The target is the small subunit of exodeoxyribonuclease 7 from Alphaproteobacteria.

Target sequence: MNDNATVEQMSFEEALAALEEIVRRMETGKVKLDDAIACYEQGTMLRKHCEKKLADARLKIDKITASPNGEATGISPLPME

Starting binder: SNKIIIAIAKALIVNLEVIVDTADEELEAVEEKLEEEEDEEDEDEEEIEMLEEIKRTLKAKKAKAKYALNAFKVLLNKAEAEEEDDDDSS

All structures and changes in binding described here are computed predictions, and none has been confirmed by measurement.

The first step changes the binder's Leu12 to Phe, Glu26 to Ile and Phe72 to Met. Predicted binding is about the same, so the starting design stays. Phe12 reaches beyond the target's Ile22 to Leu19, Val23, Cys39 and Gly43, while Ile26 gives up a salt bridge to the target's Arg58. Gain and loss may cancel.

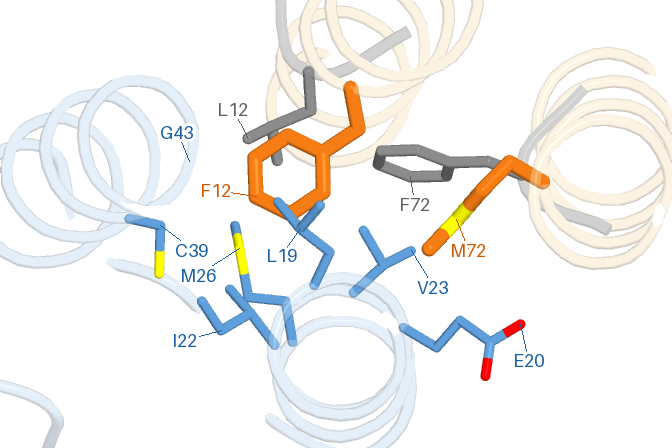
Leu12 to Phe and Phe72 to Met near target Leu19, Ile22 and Val23, with old side chains gray, new ones orange and target residues blue. The close-ups each come from a single predicted structure, whose polar contacts are dashed; the discussion ignores those that don't recur across predictions.

Next come Leu12 to Ala, Glu26 to Ile and Leu75 to Tyr, which are predicted to impair binding greatly. Ala12 no longer reaches the target's Ile22, while Tyr75 adds contact with its Val23. Since Ile26 was tolerated before, the lost hydrophobic bulk at position 12 is a likelier cause.

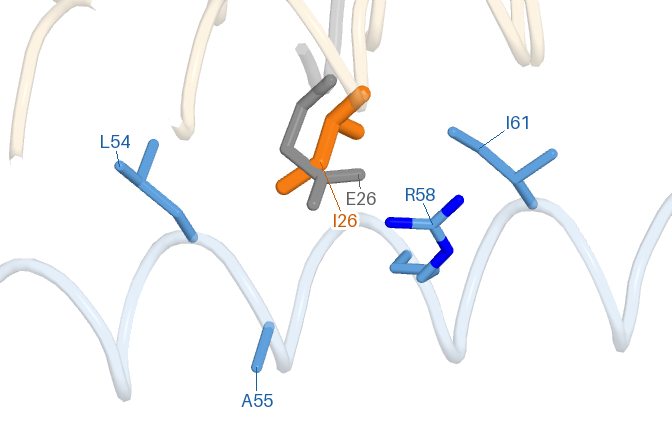
Glu26 to Ile beside target Leu54 and Arg58.

Ala9 to Asn, Val18 to Ile, Thr57 to Gln and Ala68 to Leu together are predicted to improve binding, and this becomes the best design so far. Ile18 lies against the target's Arg47 and Glu51, as valine did, and Leu68 adds the target's Leu16 to its contact with Glu20. Asn9 and Gln57 hardly engage the target, so fuller hydrophobic packing is the plausible gain.

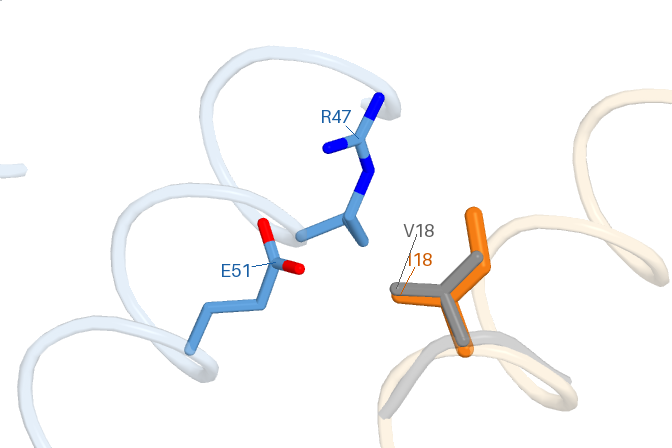
Val18 to Ile beside target Arg47 and Glu51.

With Glu26 to Trp, Ala29 to His, Leu68 to Arg and Leu75 to Asn, predicted binding is much weaker. His29 gains a hydrogen bond to the target's Asp62, but Trp26 cannot form the salt bridge, Arg68 leaves the target's Leu16, and Asn75 only grazes its Glu27. Polar replacements for the leucines may cost more than the new bond returns.

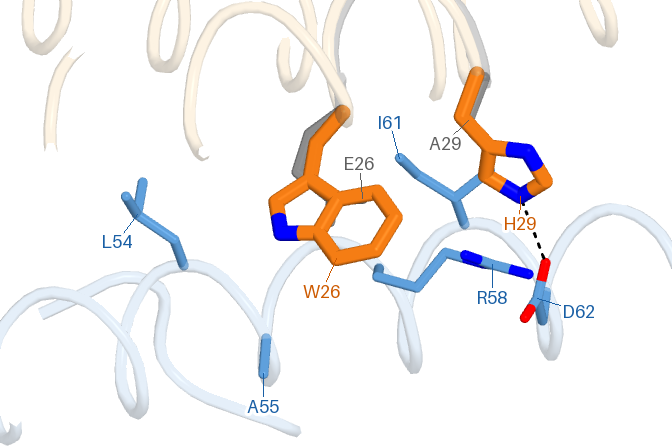
Glu26 to Trp and Ala29 to His near target Leu54, Arg58 and Asp62.

The following step, Ile8 to Phe, Met50 to Phe and Lys64 to Arg, is predicted to destabilize the complex severely. Phe8 trades the target's Met26 for Ile37, and Arg64 loses its Glu13. Phe50 reaches more of the target, yet the binder's neighboring Glu47 and Leu51 lose the target's Thr65, suggesting that the rings disturb the fit.

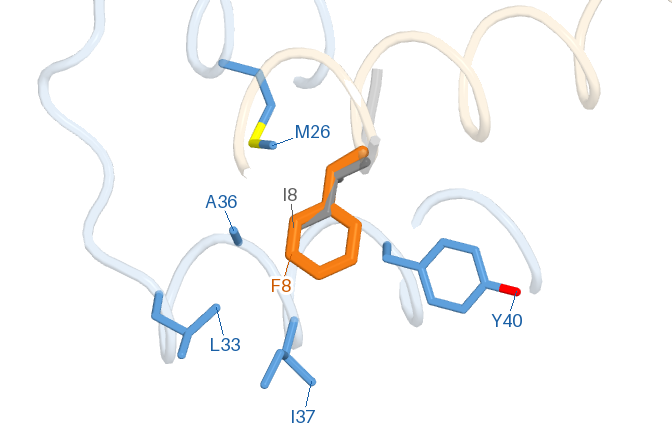
Ile8 to Phe among target Met26, Ala36, Ile37 and Tyr40.

Changing Ile19 to Glu, Lys61 to His and Leu75 to Asn is predicted to be very harmful, and no reliable complex emerges. Ile19 sat against the target's Phe12, Arg47 and Cys50, a largely greasy site where burying a charge should be costly. Histidine is also unlikely to maintain Lys61's salt bridge to the target's Glu13.

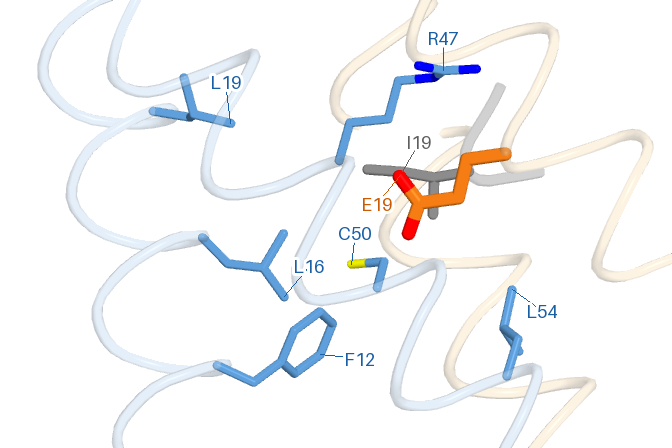
Ile19 to Glu near target Phe12, Arg47 and Cys50.

Ile5 to Met, Asn9 to Leu and Ile19 to Trp give what is expected to be a far weaker binder, with no dependable placement. Positions 5 and 9 lie by the target's Met26. Tryptophan keeps position 19 hydrophobic but may be too large for the space beside the target's Phe12.

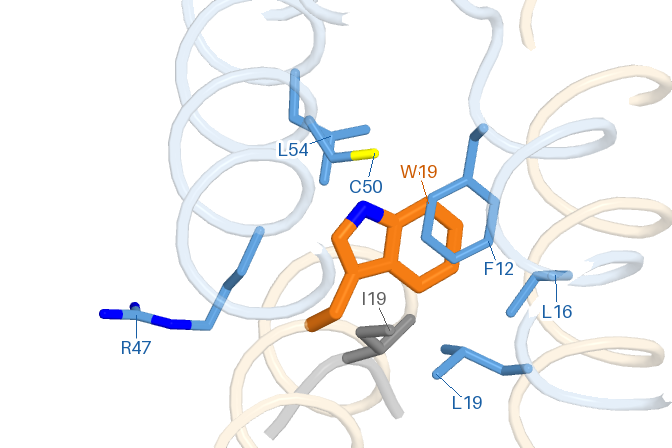
Ile19 to Trp near target Phe12, Leu19 and Cys50.

After Glu26 to Arg, Lys33 to Tyr, Glu47 to Pro and Ile54 to Phe, predicted binding is far weaker. Arg26 bonds to the backbone of the target's Leu54 but puts a positive charge beside its Arg58. Phe54 shifts from the target's Lys60 toward Ala57. Pro47 retains only a faint contact with the target's Ile64 and could distort the binder's second helix.

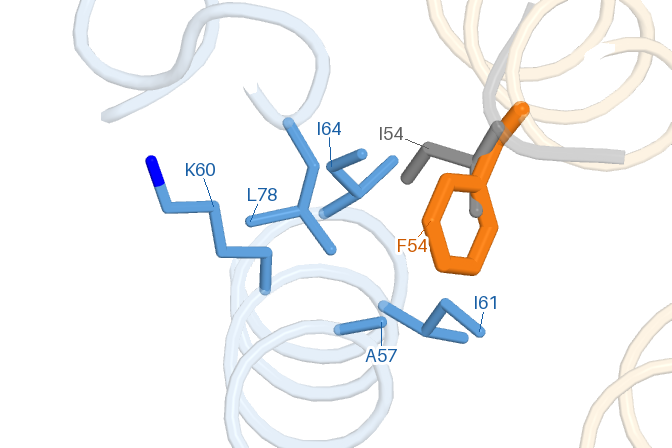
Ile54 to Phe near target Ala57, Lys60 and Ile61.

Ile4 to Arg, Leu12 to Ala, Asn15 to Gln and Lys61 to His are predicted to impair binding sharply, leaving the binder's position uncertain. The old residues met the target's Leu33, Ile22, Gly43 and Glu13, respectively. With hydrophobic and polar contacts altered together, no single change can be blamed.

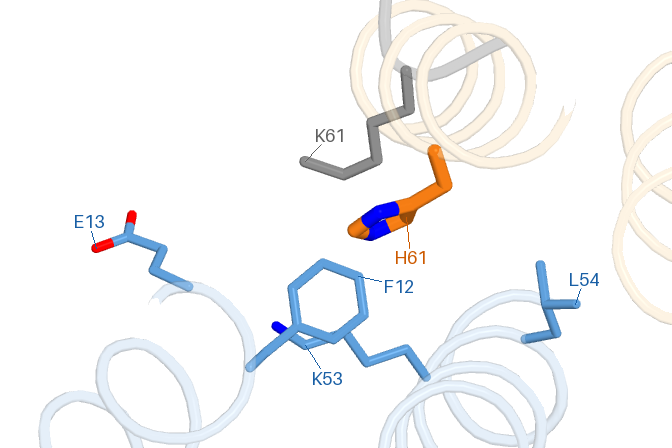
Lys61 to His near target Phe12 and Glu13.

The combination of Leu12 to Phe, Ile19 to Lys, Asp44 to Glu and Phe72 to Leu is predicted to be strongly destabilizing, and yields no trustworthy arrangement. Phe12 was tolerated earlier, and the binder's position 44 is in a loop. Suspicion falls on Lys19, which brings charge to the hydrophobic site beside the target's Arg47.

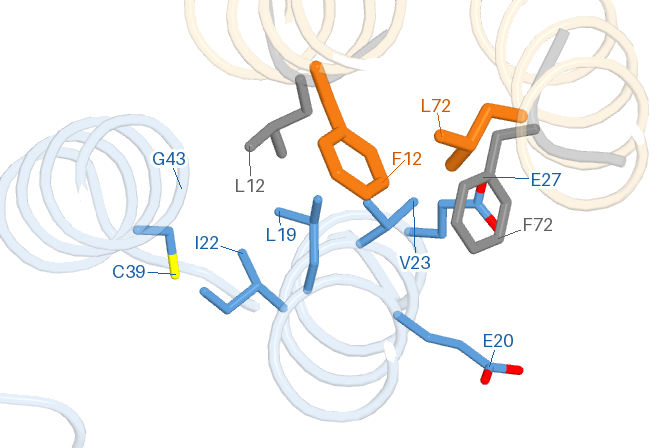
Leu12 to Phe and Phe72 to Leu, overlaid on the earlier design's pose, near target Ile22, Val23 and Glu27.

With Glu26 to Asn, Ala29 to His and Leu75 to Phe, predicted binding is stronger, making this the best design so far. Asn26 replaces the salt bridge with hydrogen bonds to the target's Arg58 and the backbone of its Leu54. His29 bonds to the target's Arg58 and Asp62 and rests on its Ile61, while Phe75 keeps the contact with its Glu27. This polar network may explain the gain, though His29 did not rescue the earlier design that carried it.

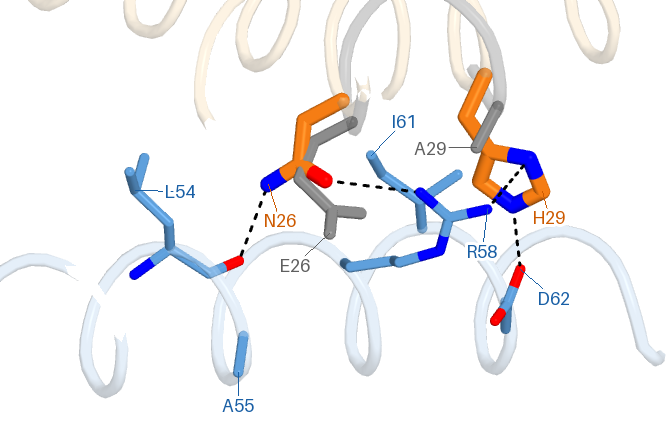
Glu26 to Asn and Ala29 to His beside target Leu54, Arg58 and Asp62.

Ile8 to Val, Thr22 to Val, Glu40 to Gln and Ile54 to Glu are predicted to be harmless, but bring no clear gain and are not kept. Val8 stays against the target's Ala36 and Tyr40, and Val22 against its Leu54. Glu54 preserves isoleucine's contacts and adds a salt bridge to the target's Lys60.

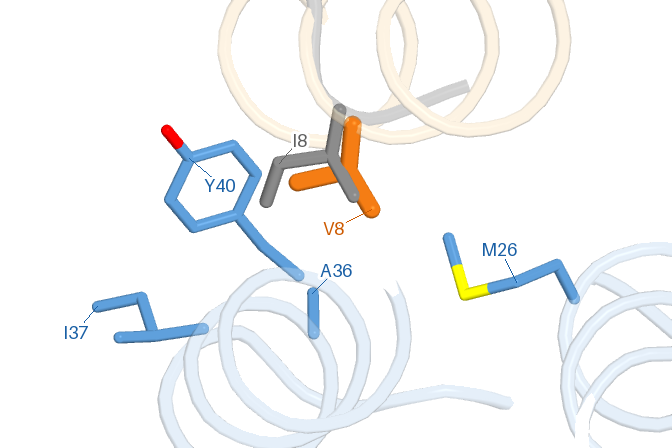
Ile8 to Val near target Met26, Ala36 and Tyr40.

The next step makes Ile18 to Gln, His29 to Asn and Ile54 to Glu. It is predicted to weaken binding greatly. Gln18 only brushes the target's Arg47 and Glu51, Asn29 loses histidine's hydrogen bonds, and the binder's Asn15 loses its bond to the target's Gly43. Glu54 was just tolerated, which points to the other two changes.

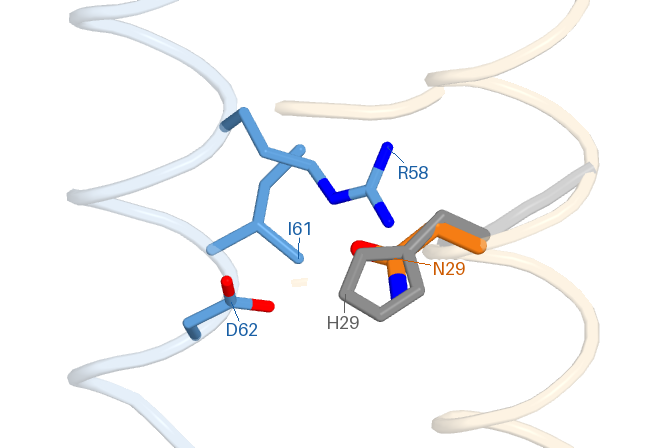
His29 to Asn near target Arg58, Ile61 and Asp62.

Asn15 to Thr, Leu58 to Val, Lys64 to Met and Ala65 to Gln produce an expected much weaker binder that cannot be placed with confidence. Threonine may be too short to copy Asn15's hydrogen bonds to the target's Arg47 and Gly43 backbone. Gln65 could also crowd the target's Leu16, where alanine fitted.

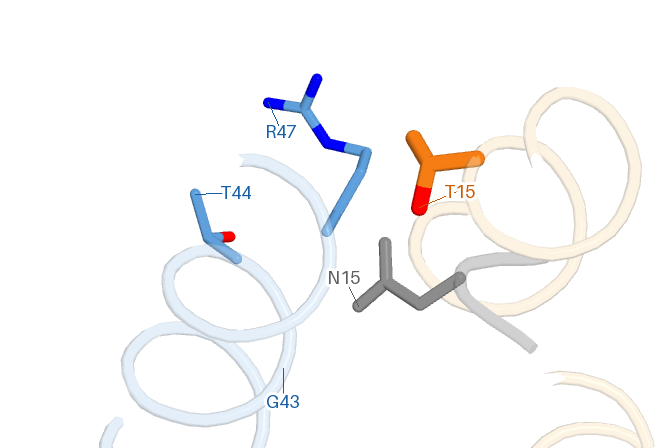
Asn15 to Thr near target Gly43, Thr44 and Arg47.

Ile8 to Glu, Glu47 to Asp and Lys61 to Trp are predicted to be harmful. Glu8 finds the backbone of the target's Tyr40 but leaves its hydrophobic Ala36 and Ile37, and the shorter Asp47 loses its Thr65. Trp61 makes broader contact, but its hydrogen bond to the target's Glu13 may be a poor substitute for the salt bridge.

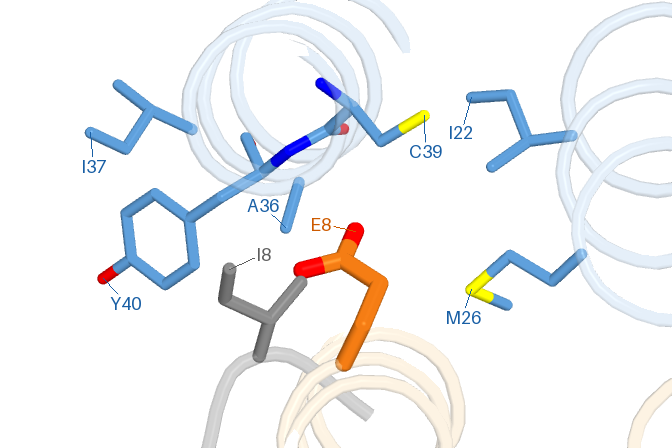
Ile8 to Glu among target Met26, Cys39 and Tyr40.

For Ile5 to Val, Ile19 to Val and Lys61 to Ser, predicted binding is much weaker. Val5 meets the target's Met26, and Val19 keeps isoleucine's partners, though it may fill the site less well. The clearest loss is the salt bridge to the target's Glu13, which serine cannot make.

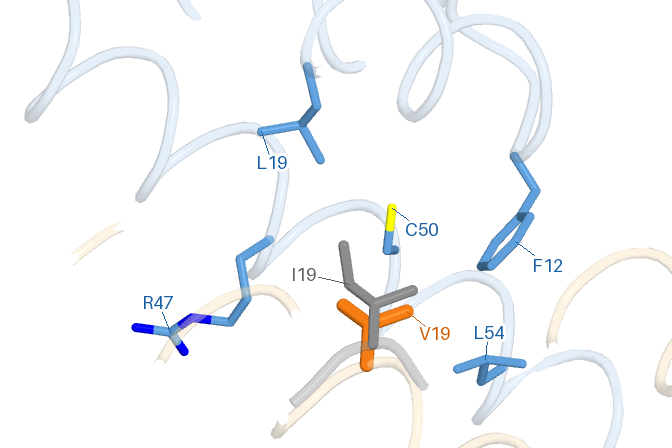
Ile19 to Val near target Phe12, Arg47 and Cys50.

Ile8 to Phe, Ile18 to Arg and Val30 to Leu are predicted to destabilize the complex. Phe8 adds the target's Leu33, and Leu30 stays on its Ile61. Arg18 pairs with the target's Glu51 but sits close to its Arg47, so repulsion may offset the attraction. The binder's Asn15 also swaps its bond from the target's Gly43 to Thr44.

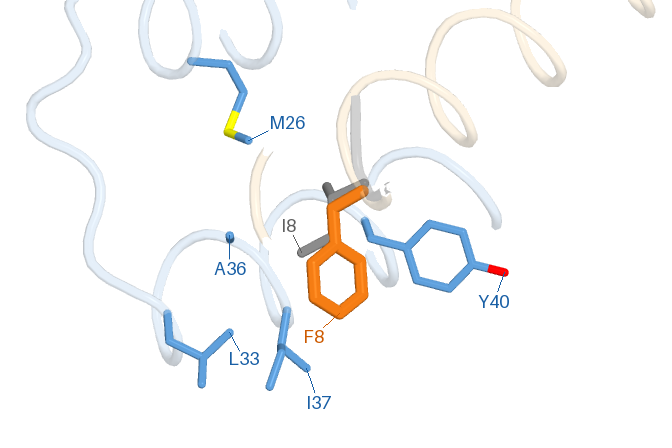
Ile8 to Phe near target Leu33, Ala36, Ile37 and Tyr40.

Ile8 to Val, Ala11 to Gly and Phe75 to Val give an expected weaker binder. Gly11 nearly loses the target's Tyr40, and glycine tends to loosen helices. Val75 still meets the target's Glu27, but the binder's Phe72 no longer does. Val8 was tolerated before, making the other two changes likelier causes.

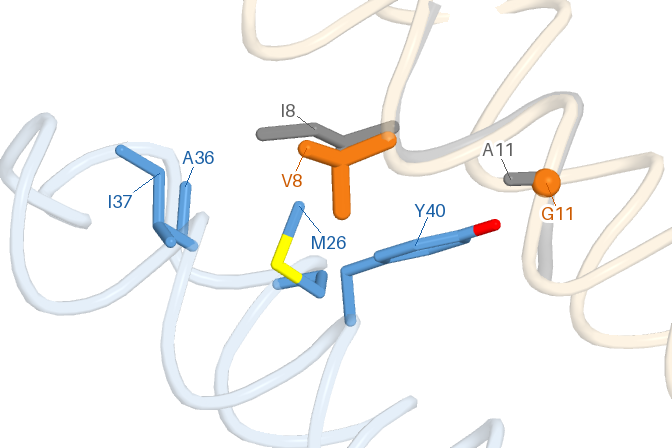
Ile8 to Val and Ala11 to Gly beside target Ala36 and Tyr40.

The best design overall carries Asn9, Ile18, Gln57 and Leu68, together with Asn26, His29 and Phe75. Its predicted binding is far stronger than the starting design's, and its interface is modelled with confidence.

Final binder: SNKIIIAINKALIVNLEIIVDTADENLEHVEEKLEEEEDEEDEDEEEIEMLEEIKRQLKAKKAKAKYLLNAFKVFLNKAEAEEEDDDDSS

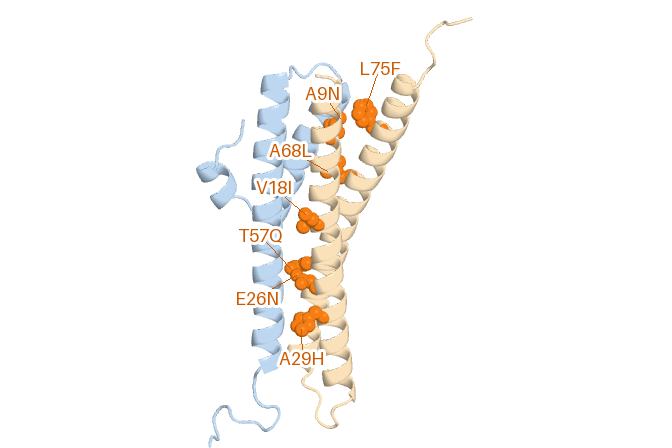
The final complex, with the target pale blue, the binder pale orange and side chains that differ from the start as orange spheres.

The predictions favor a two-helix binder with well-fitted hydrophobic side chains, although every change was tested alongside others. On the first helix, that means Ile or Val at 8 and Ala at 11 against the target's Tyr40, Leu or Phe at 12 against its Ile22, Ile at 18 along its Arg47 and Glu51, and Ile at 19 by its Phe12 and Cys50. On the second, Leu68, Phe72 and Phe75 cover the target's stretch from Glu20 to Glu27.

The favored polar contacts are specific: binder Asn15 to target Gly43 and Arg47, binder Asn26 and His29 to target Arg58 and Asp62, and binder Lys61 to target Glu13. The predictions argue against charge or a large ring at binder positions 8 and 19, arginine facing the target's arginines, shrinking position 12 to alanine, replacing Asn15 or Lys61, and putting proline or glycine in the contacting helices.